Student: Here is the target, a DnaA C-terminal domain-containing protein from a Pseudonocardiales bacterium: MSNSSSPYAPRRRLRSSLRQIQELVADYYALGPGELLGRSRTRELSAARHLAIYLAHEITGASLRALGEAFQRDHTTVLYALRRVSADLGRDPCAVAALETLRRQLETAQQPSEENQLVQLHPMEGGS

And here is the starting binder, a nanobody: QVKLEESGGGLVQAGRSLRLSCAASEHLDSLLKVGWFRQAPGKERESVAVIRPVIDDTSYADSVKGRFTISRDNAKKTLYLQMNSLKPEDTAVYYCAAKRPGSFRWSSWGQGTQVTVSS

The two are predicted to dock like this:
């Protein structure tokens, strides 16, 4: 039985999307090149890294293994980050605000032609 | 997108239990979040219980903590809501809903199942 999907196109777009998210989060936290992927574990840098992992999962649906490859962490560390941010979002208004700001920035960066991108979305009442 | 179909609603006496089911058209692990919402007469729709399938993380509304349990069977593509110690204020239409990666809103909804709790 052959592959269920082409490995070239989806993996390339996933890596590009994950890199875009990493750059967005690094810029938001005023981090230099490579700091998000580095080994430093200051409280602020760890929080930024955890949030970047969370946002990457939320936007792309990437597996724990794919996130680990993108963030140079094992999948157990990725899972910890996802669970940590999920918990923080339930109690920390600053984490909620940061995530909402980053989501908005990502949406804006992806919409150069706003009129043509509103064709088919219907209004849905939804959760937070 | 993903199709969701609820079942298991009905009339039940206060203090009793009821289990809702939601059949999904695709694997739950492909979804960012899946959960239960409810809308009582004259009130806004509210979140009841949500699970994030990949990390197996659950959250509950304060009004149902300790009484309701969300769970799933991945092989059957089915989400459950076990509702224990039901109260008249739990009376509502219950909806199953899903949020996909890349979406910032709950984009897939079932048609709802009525739960009525008599005193």
């Amino acid at each position: 039985m052959s592959n269920s999907s082409s490995p070239y196109a989806p993996r390339r777009r996933l890596r590009s999307s994950l890199r875009q998210i990493q750059e967005l989060v690094a810029d938001y936290y005023a981090l230099g090149p490579g700091e998000l992927l580095g080994r430093s574990r200051t409280r602020e840098l760890s929080a930024a890294r955890h949030l970047a992992i969370y946002l990457a999962h939320e936007i792309t649906g990437a597996s724990l293994r794919a996130l680990g490859e993108a963030f140079q962490r094992d999948h157990t560390t990725v899972l910890y980050a996802l669970r940590r941010v999920s918990a923080d979002l339930g109690r920390d208004p600053c984490a909620v605000a940061a995530l909402e700001t980053l989501r908005r920035q990502l949406e804006t960066a992806q919409q150069p032609s706003e009129e043509n991108q509103l064709v088919q979305l219907h209004p849905m009442e939804g959760g937070s | 997108q993903v199709k969701l179909e609820e079942s298991g609603g009905g009339l039940v006496q206060a203090g009793r239990s009821l289990r809702l089911s939601c059949a999904a058209s695709e694997h739950l692990d492909s979804l960012l979040k899946v959960g239960w919402f409810r809308q009582a007469p004259g009130k806004e729709r509210e979140s009841v219980a949500v699970i994030r399938p990949v990390i197996d993380d659950t959250s509950y509304a304060d009004s149902v903590k300790g009484r309701f349990t969300i769970s799933r069977d991945n092989a059957k593509k089915t989400l459950y809501l076990q509702m224990n110690s039901l109260k008249p204020e739990d009376t509502a239409v219950y909806y199953c809903a899903a949020k996909r990666p890349g979406s910032f809103r709950w984009s897939s909804w079932g048609q709802g199942t009525q739960v009525t709790v008599s005193s």

Where do they meet?

Tutor: Mainly on the target's helices. With each chain numbered sequentially, without an antibody scheme, binder L32 in CDR1 rests against target H57 and E58. In CDR2, R52 hydrogen-bonds to target S86, V54 touches H57, and I55 lies against L79 and L82 while its backbone bonds to R83. In CDR3, P101 meets target G61, G102 pairs backbone to backbone with E58 and I59, and F104 contacts I59, R103 and E107. All structures and binding outcomes here are computational estimates, and none has been measured.

Student: Each round modifies the best design so far. What happens with D57F + S103H?

Tutor: The pair is predicted to be beneficial and is carried forward. In CDR2, D57 only grazes target S86, whereas F57 lies against S86 and A87, small residues that plausibly leave room for a ring. In CDR3, S103 has no stable partner, but H103 reaches target L118. The binder also repositions: its R52 trades target S86 for H57, and its V54 loses H57. Neither substitution can take the credit alone.

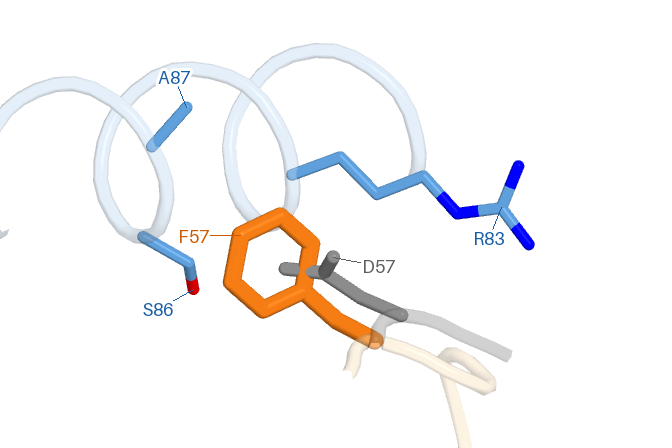
D57F beside target R83, S86 and A87, with the old side chain gray, the new one orange and target residues blue. Dashes in these pictures mark polar contacts in a single prediction; the text follows the consensus of the predictions, so the two can differ.

Student: And R52N, in CDR2?

Tutor: It is also predicted to be beneficial, so N52 stays. The arginine leans on target Y54 and hydrogen-bonds to Y54 and H57; asparagine keeps only the bond to H57. As the binder resettles, its V54 regains target H57 and its F57 picks up R83. The shorter side chain may let the loop sit more snugly.

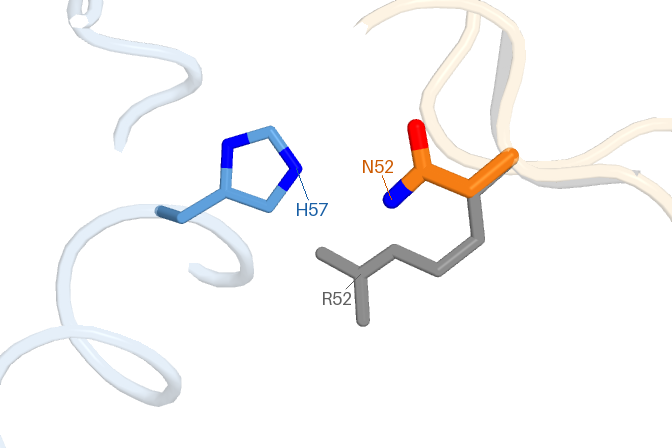
R52N near target H57, with the old binder laid onto the new pose.

Student: What does R105H do?

Tutor: The prediction is neutral, and R105 is retained. The binder moves, but neither side chain at this CDR3 position holds a lasting contact with the target, so there is apparently little to gain or lose.

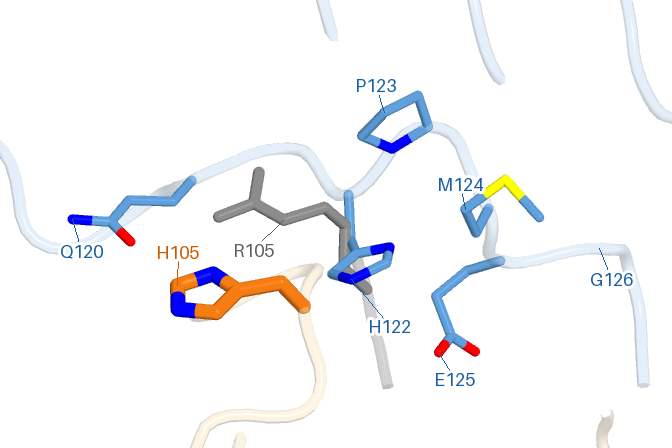
R105H with target Q120 and H122 through G126.

Student: How about S30L, in CDR1?

Tutor: That too is predicted to be neutral and is left out. Neither serine nor leucine engages the target consistently, although the binder's placement changes. Extra hydrophobic surface presumably helps only when it has something to rest against.

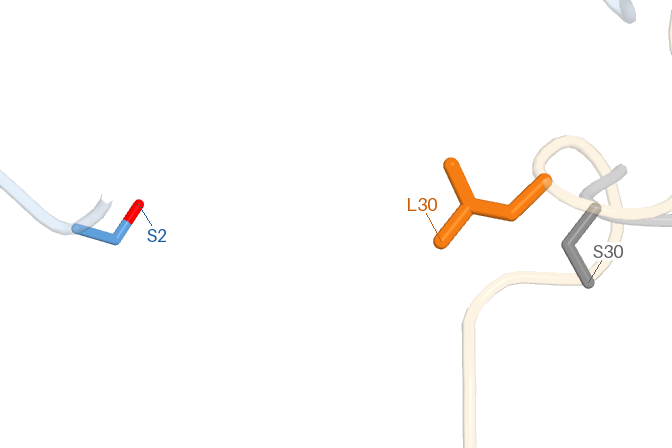
S30L with target S2.

Student: What about I55Y?

Tutor: It is predicted to be strongly deleterious and is rejected. Binder I55 nestles against target L79, L82 and R83, with a backbone hydrogen bond to R83. Tyrosine leaves no reliable binding arrangement, so its contacts cannot be read. A large ring with a polar tip may not fit that leucine patch.

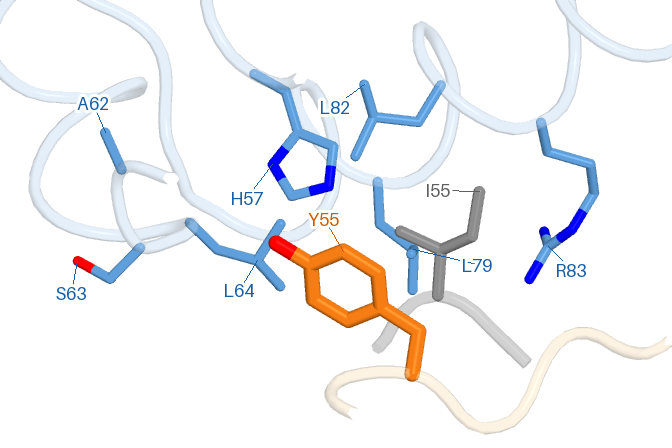
I55Y among target H57, L64, L79, L82 and R83.

Student: How does D29E + I55D + W106V fare?

Tutor: This combination is predicted to be strongly deleterious as well, with no trustworthy placement of the binder, and it is dropped. D29 in CDR1 and W106 in CDR3 have no regular target partners beforehand. That makes I55D the natural suspect, since a charge against target L79 and L82 would be costly, but it is not isolated here.

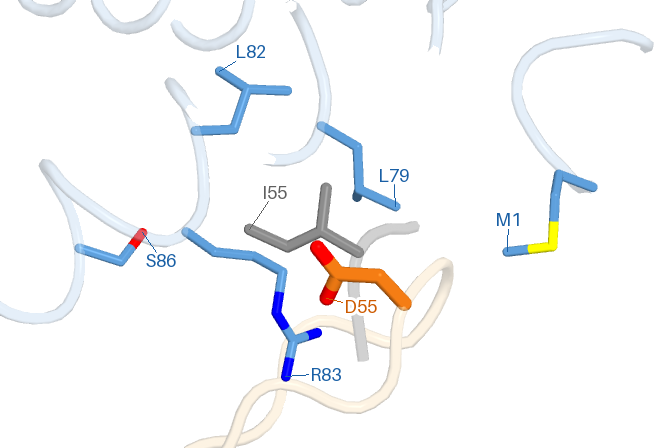
I55D near target L79, L82, R83 and S86, with the variant laid onto the earlier design's pose.

Student: What is the effect of F57Y?

Tutor: It is predicted to be neutral, so F57 remains. Despite some repositioning, both rings cover target R83, S86 and A87. The shared ring seems to do the work, and the hydroxyl adds no evident advantage.

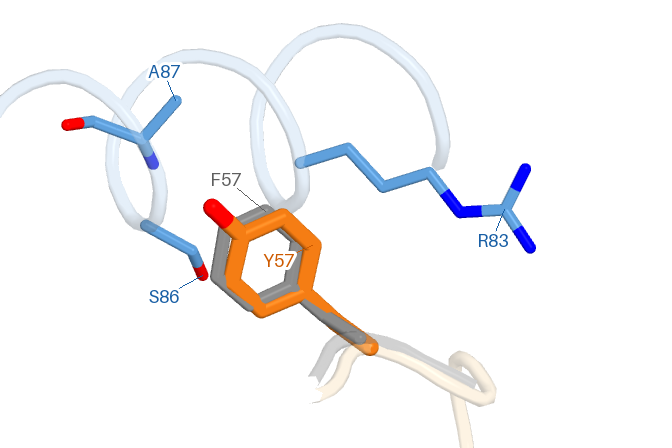
F57Y beside target R83, S86 and A87.

Student: And L32F + I55L?

Tutor: Together they are predicted to be strongly deleterious, and the best design so far stands. Beforehand, binder L32 touches target H57 and E58, and I55 occupies the patch of L79, L82 and R83. Afterward, the complex is too uncertain to interpret. Both substitutions preserve hydrophobic character, which suggests a problem of shape, but this round cannot say at which position.

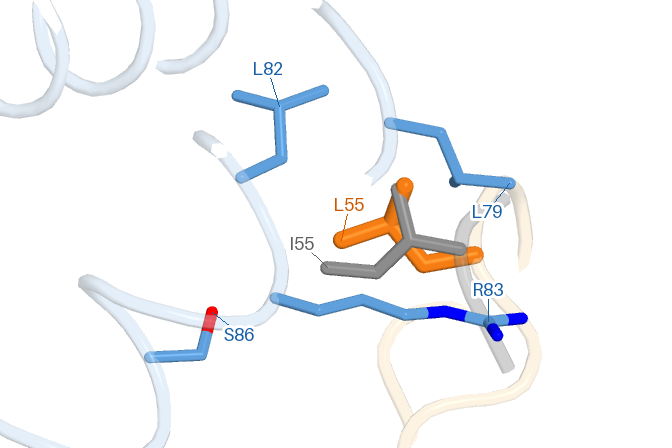
I55L near target L79, L82, R83 and S86.

Student: What comes of G102K, in CDR3?

Tutor: The substitution is predicted to be deleterious and is not kept. The binder shifts, yet lysine preserves glycine's backbone hydrogen bonds with target E58 and I59, so the contacts do not explain the loss. Such a close backbone approach may be easier with no side chain and with glycine's flexibility.

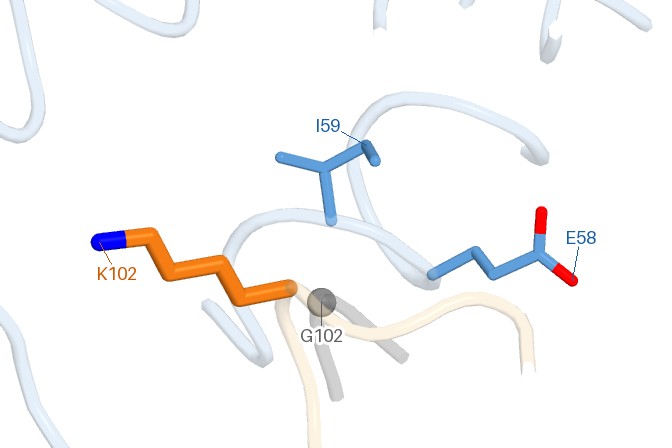
G102K beside target E58 and I59.

Student: What does L32F do by itself?

Tutor: Alone, it is predicted to be beneficial and joins the best design so far. Phenylalanine keeps leucine's contacts with target H57 and E58 and, as the binder adjusts, also reaches Y54. A broad ring probably suits this partly aromatic surface. This also points to I55L as the trouble in the earlier pair: leucine has the same atoms as isoleucine, but branches at a different carbon.

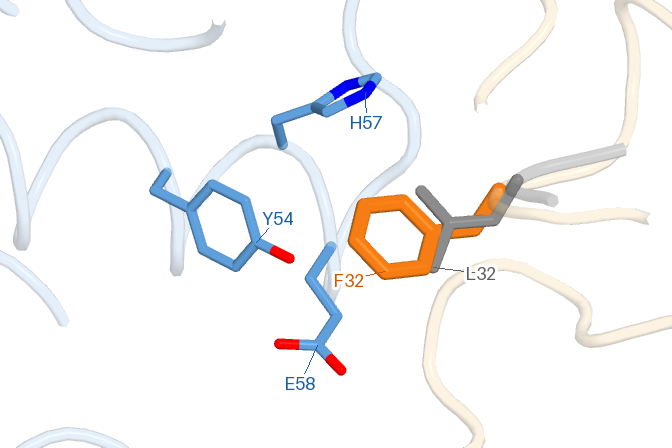
L32F beside target Y54, H57 and E58.

Student: How about F57T?

Tutor: A deleterious effect is predicted, so phenylalanine stays. Threonine still touches target R83 and S86 in a shifted complex, but it loses A87. It is probably too small to span the stretch of helix that either aromatic ring covers.

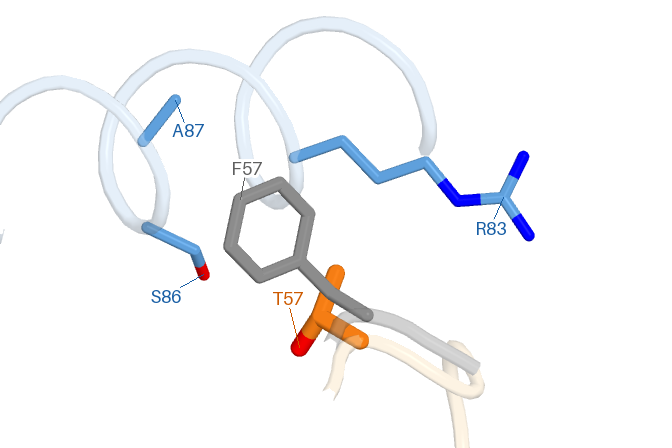
F57T beside target R83, S86 and A87.

Student: What happens with V54T + K99R + R105E?

Tutor: The set is predicted to be beneficial, and all three are carried forward. In CDR2, T54 keeps valine's contact with target H57 and adds L64. In CDR3, R99 forms a salt bridge with target E58 that lysine lacks, though both sit near the like charge of target R103. Binder R105, which at this stage just brushes target E107, becomes a glutamate resting against R11.

The binder also moves, and CDR3 engages the target's N-terminal loop: binder G102 gains a backbone bond with L14, H103 meets R13, and F104 touches L14. Removing a positive charge may ease the approach to that arginine-rich segment, but the individual contributions cannot be separated.

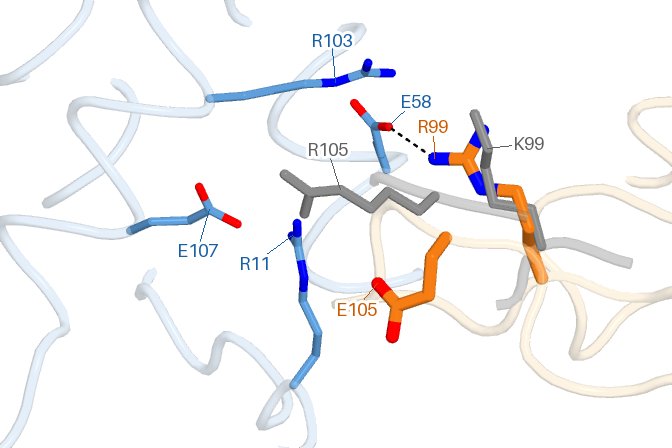
K99R and R105E with target R11, E58, R103 and E107.

Student: And V34I + W106F + S107T?

Tutor: These are predicted to be neutral together and are not adopted. Position 34 in CDR1 and positions 106 and 107 in CDR3 make no persistent contact with the target before or after. Conservative changes there seem to leave the interface undisturbed.

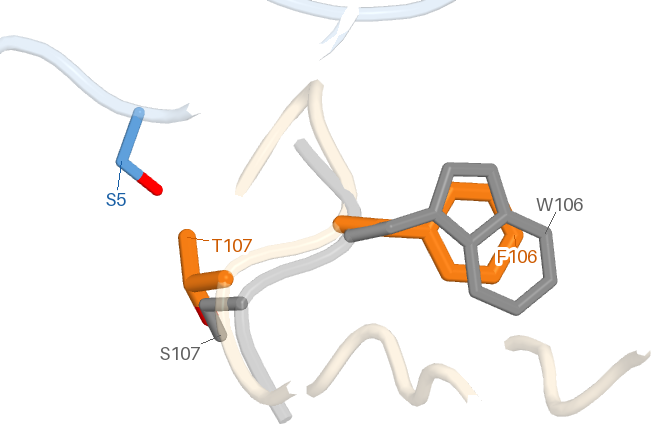
W106F and S107T with target S5.

Student: What about R99Y + G102Q?

Tutor: The pair is predicted to be strongly deleterious and is discarded. Y99 offers target E58 a hydrogen bond in place of the salt bridge, and Q102 loses glycine's backbone bonds with L14, E58 and I59. The binder is displaced: its P101 moves from target G61 to E58, H103 lets go of R13, and F104 releases L14. Disrupted backbone pairing would fit the earlier G102K result, although the lost salt bridge could matter too.

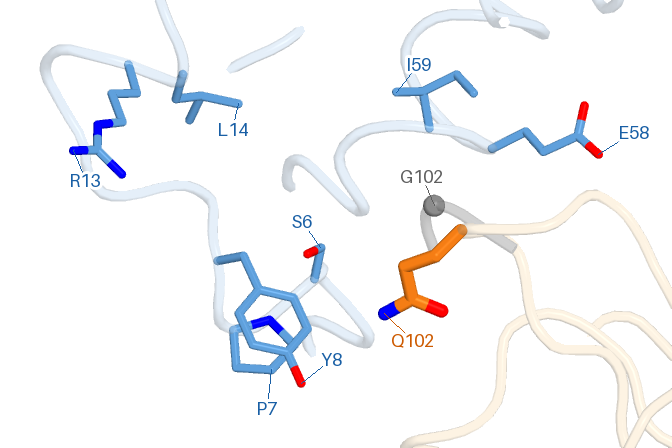
G102Q with target R13, L14, E58 and I59 among the surrounding residues.

Student: How does P101L turn out?

Tutor: Strongly deleterious, according to the prediction, so P101 is retained. Leucine keeps proline's contact with target G61 and even adds a backbone hydrogen bond to R13. The contacts therefore do not account for the drop; the bulkier side chain may crowd this part of CDR3.

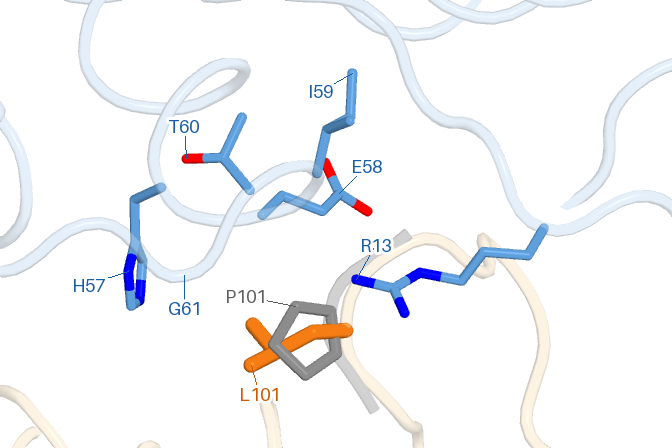
P101L near target R13 and H57 through G61.

Student: What is the result of F32W + T54I + F57D?

Tutor: The combination is predicted to be strongly deleterious and is set aside. Binder W32 touches target Y54, H57 and E58, just as phenylalanine does. I54 keeps target H57 but loses L64. D57 gives up the ring's coverage of R83, S86 and A87 for a hydrogen bond to S86. That lost coverage echoes F57T, but any of the three could contribute.

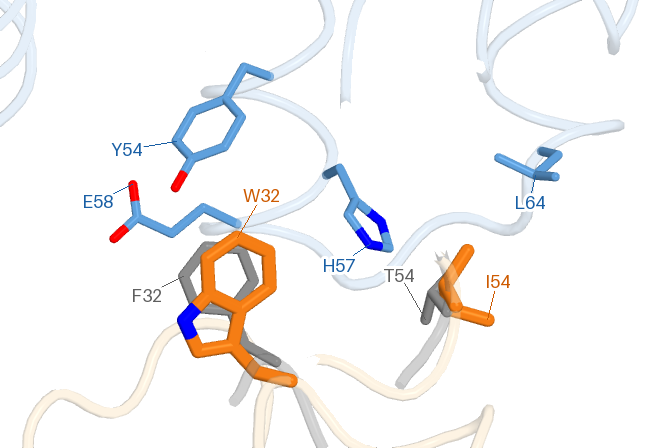
F32W and T54I with target Y54, H57, E58 and L64.

Student: And P101S?

Tutor: It is predicted to be neutral, leaving proline in place. Where proline rests on target G61, serine only skims R13 and the stretch from H57 to G61. Set beside P101L, this suggests that compactness matters more here than proline's rigid ring.

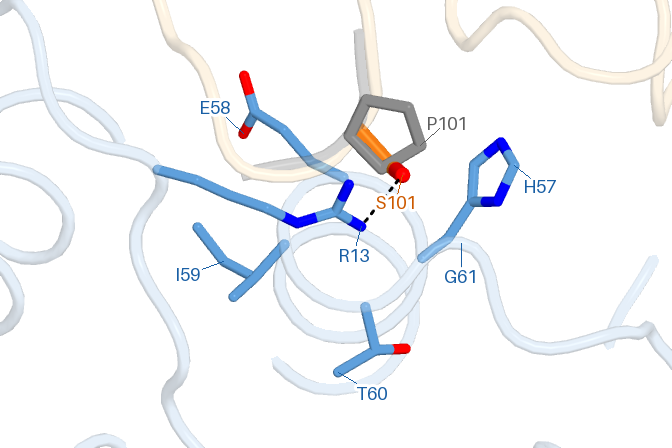
P101S near target R13 and H57 through G61.

Student: Which design is best overall?

Tutor: The one from round 12, carrying L32F + R52N + V54T + D57F + K99R + S103H + R105E. It is predicted to bind far better than the start, with a confidently modelled interface.

Its sequence is: QVKLEESGGGLVQAGRSLRLSCAASEHLDSLFKVGWFRQAPGKERESVAVINPTIDFTSYADSVKGRFTISRDNAKKTLYLQMNSLKPEDTAVYYCAARRPGHFEWSSWGQGTQVTVSS

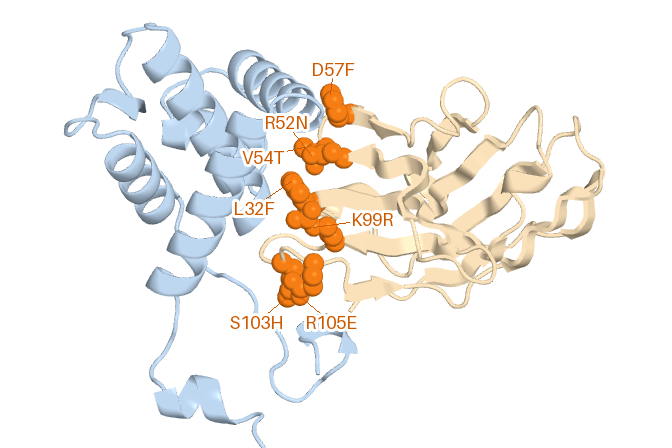
The whole final complex, with the target pale blue, the binder pale orange and side chains that differ from the start as orange spheres.

Student: So what does this target want from a binder?

Tutor: The predictions favor a close-fitting CDR2, with isoleucine at binder position 55 against target L79, L82 and R83, and phenylalanine or tyrosine at 57 across R83, S86 and A87. Around target H57, they favor phenylalanine at binder 32 and asparagine over arginine at 52.

In CDR3, they favor a compact proline or serine at 101 and glycine at 102, whose backbone pairs with target L14, E58 and I59. Binder F104 lies against those same residues plus target R103 and E107, though it is never varied. Binder T54 by target L64, R99 bridging to E58, H103 by R13 and E105 by R11 are supported only as parts of combinations.

The predictions argue against replacing I55, even with leucine, against a small polar residue at 57, and against long or bulky side chains at 101 and 102. Substitutions at positions that stay out of contact offer little predicted gain.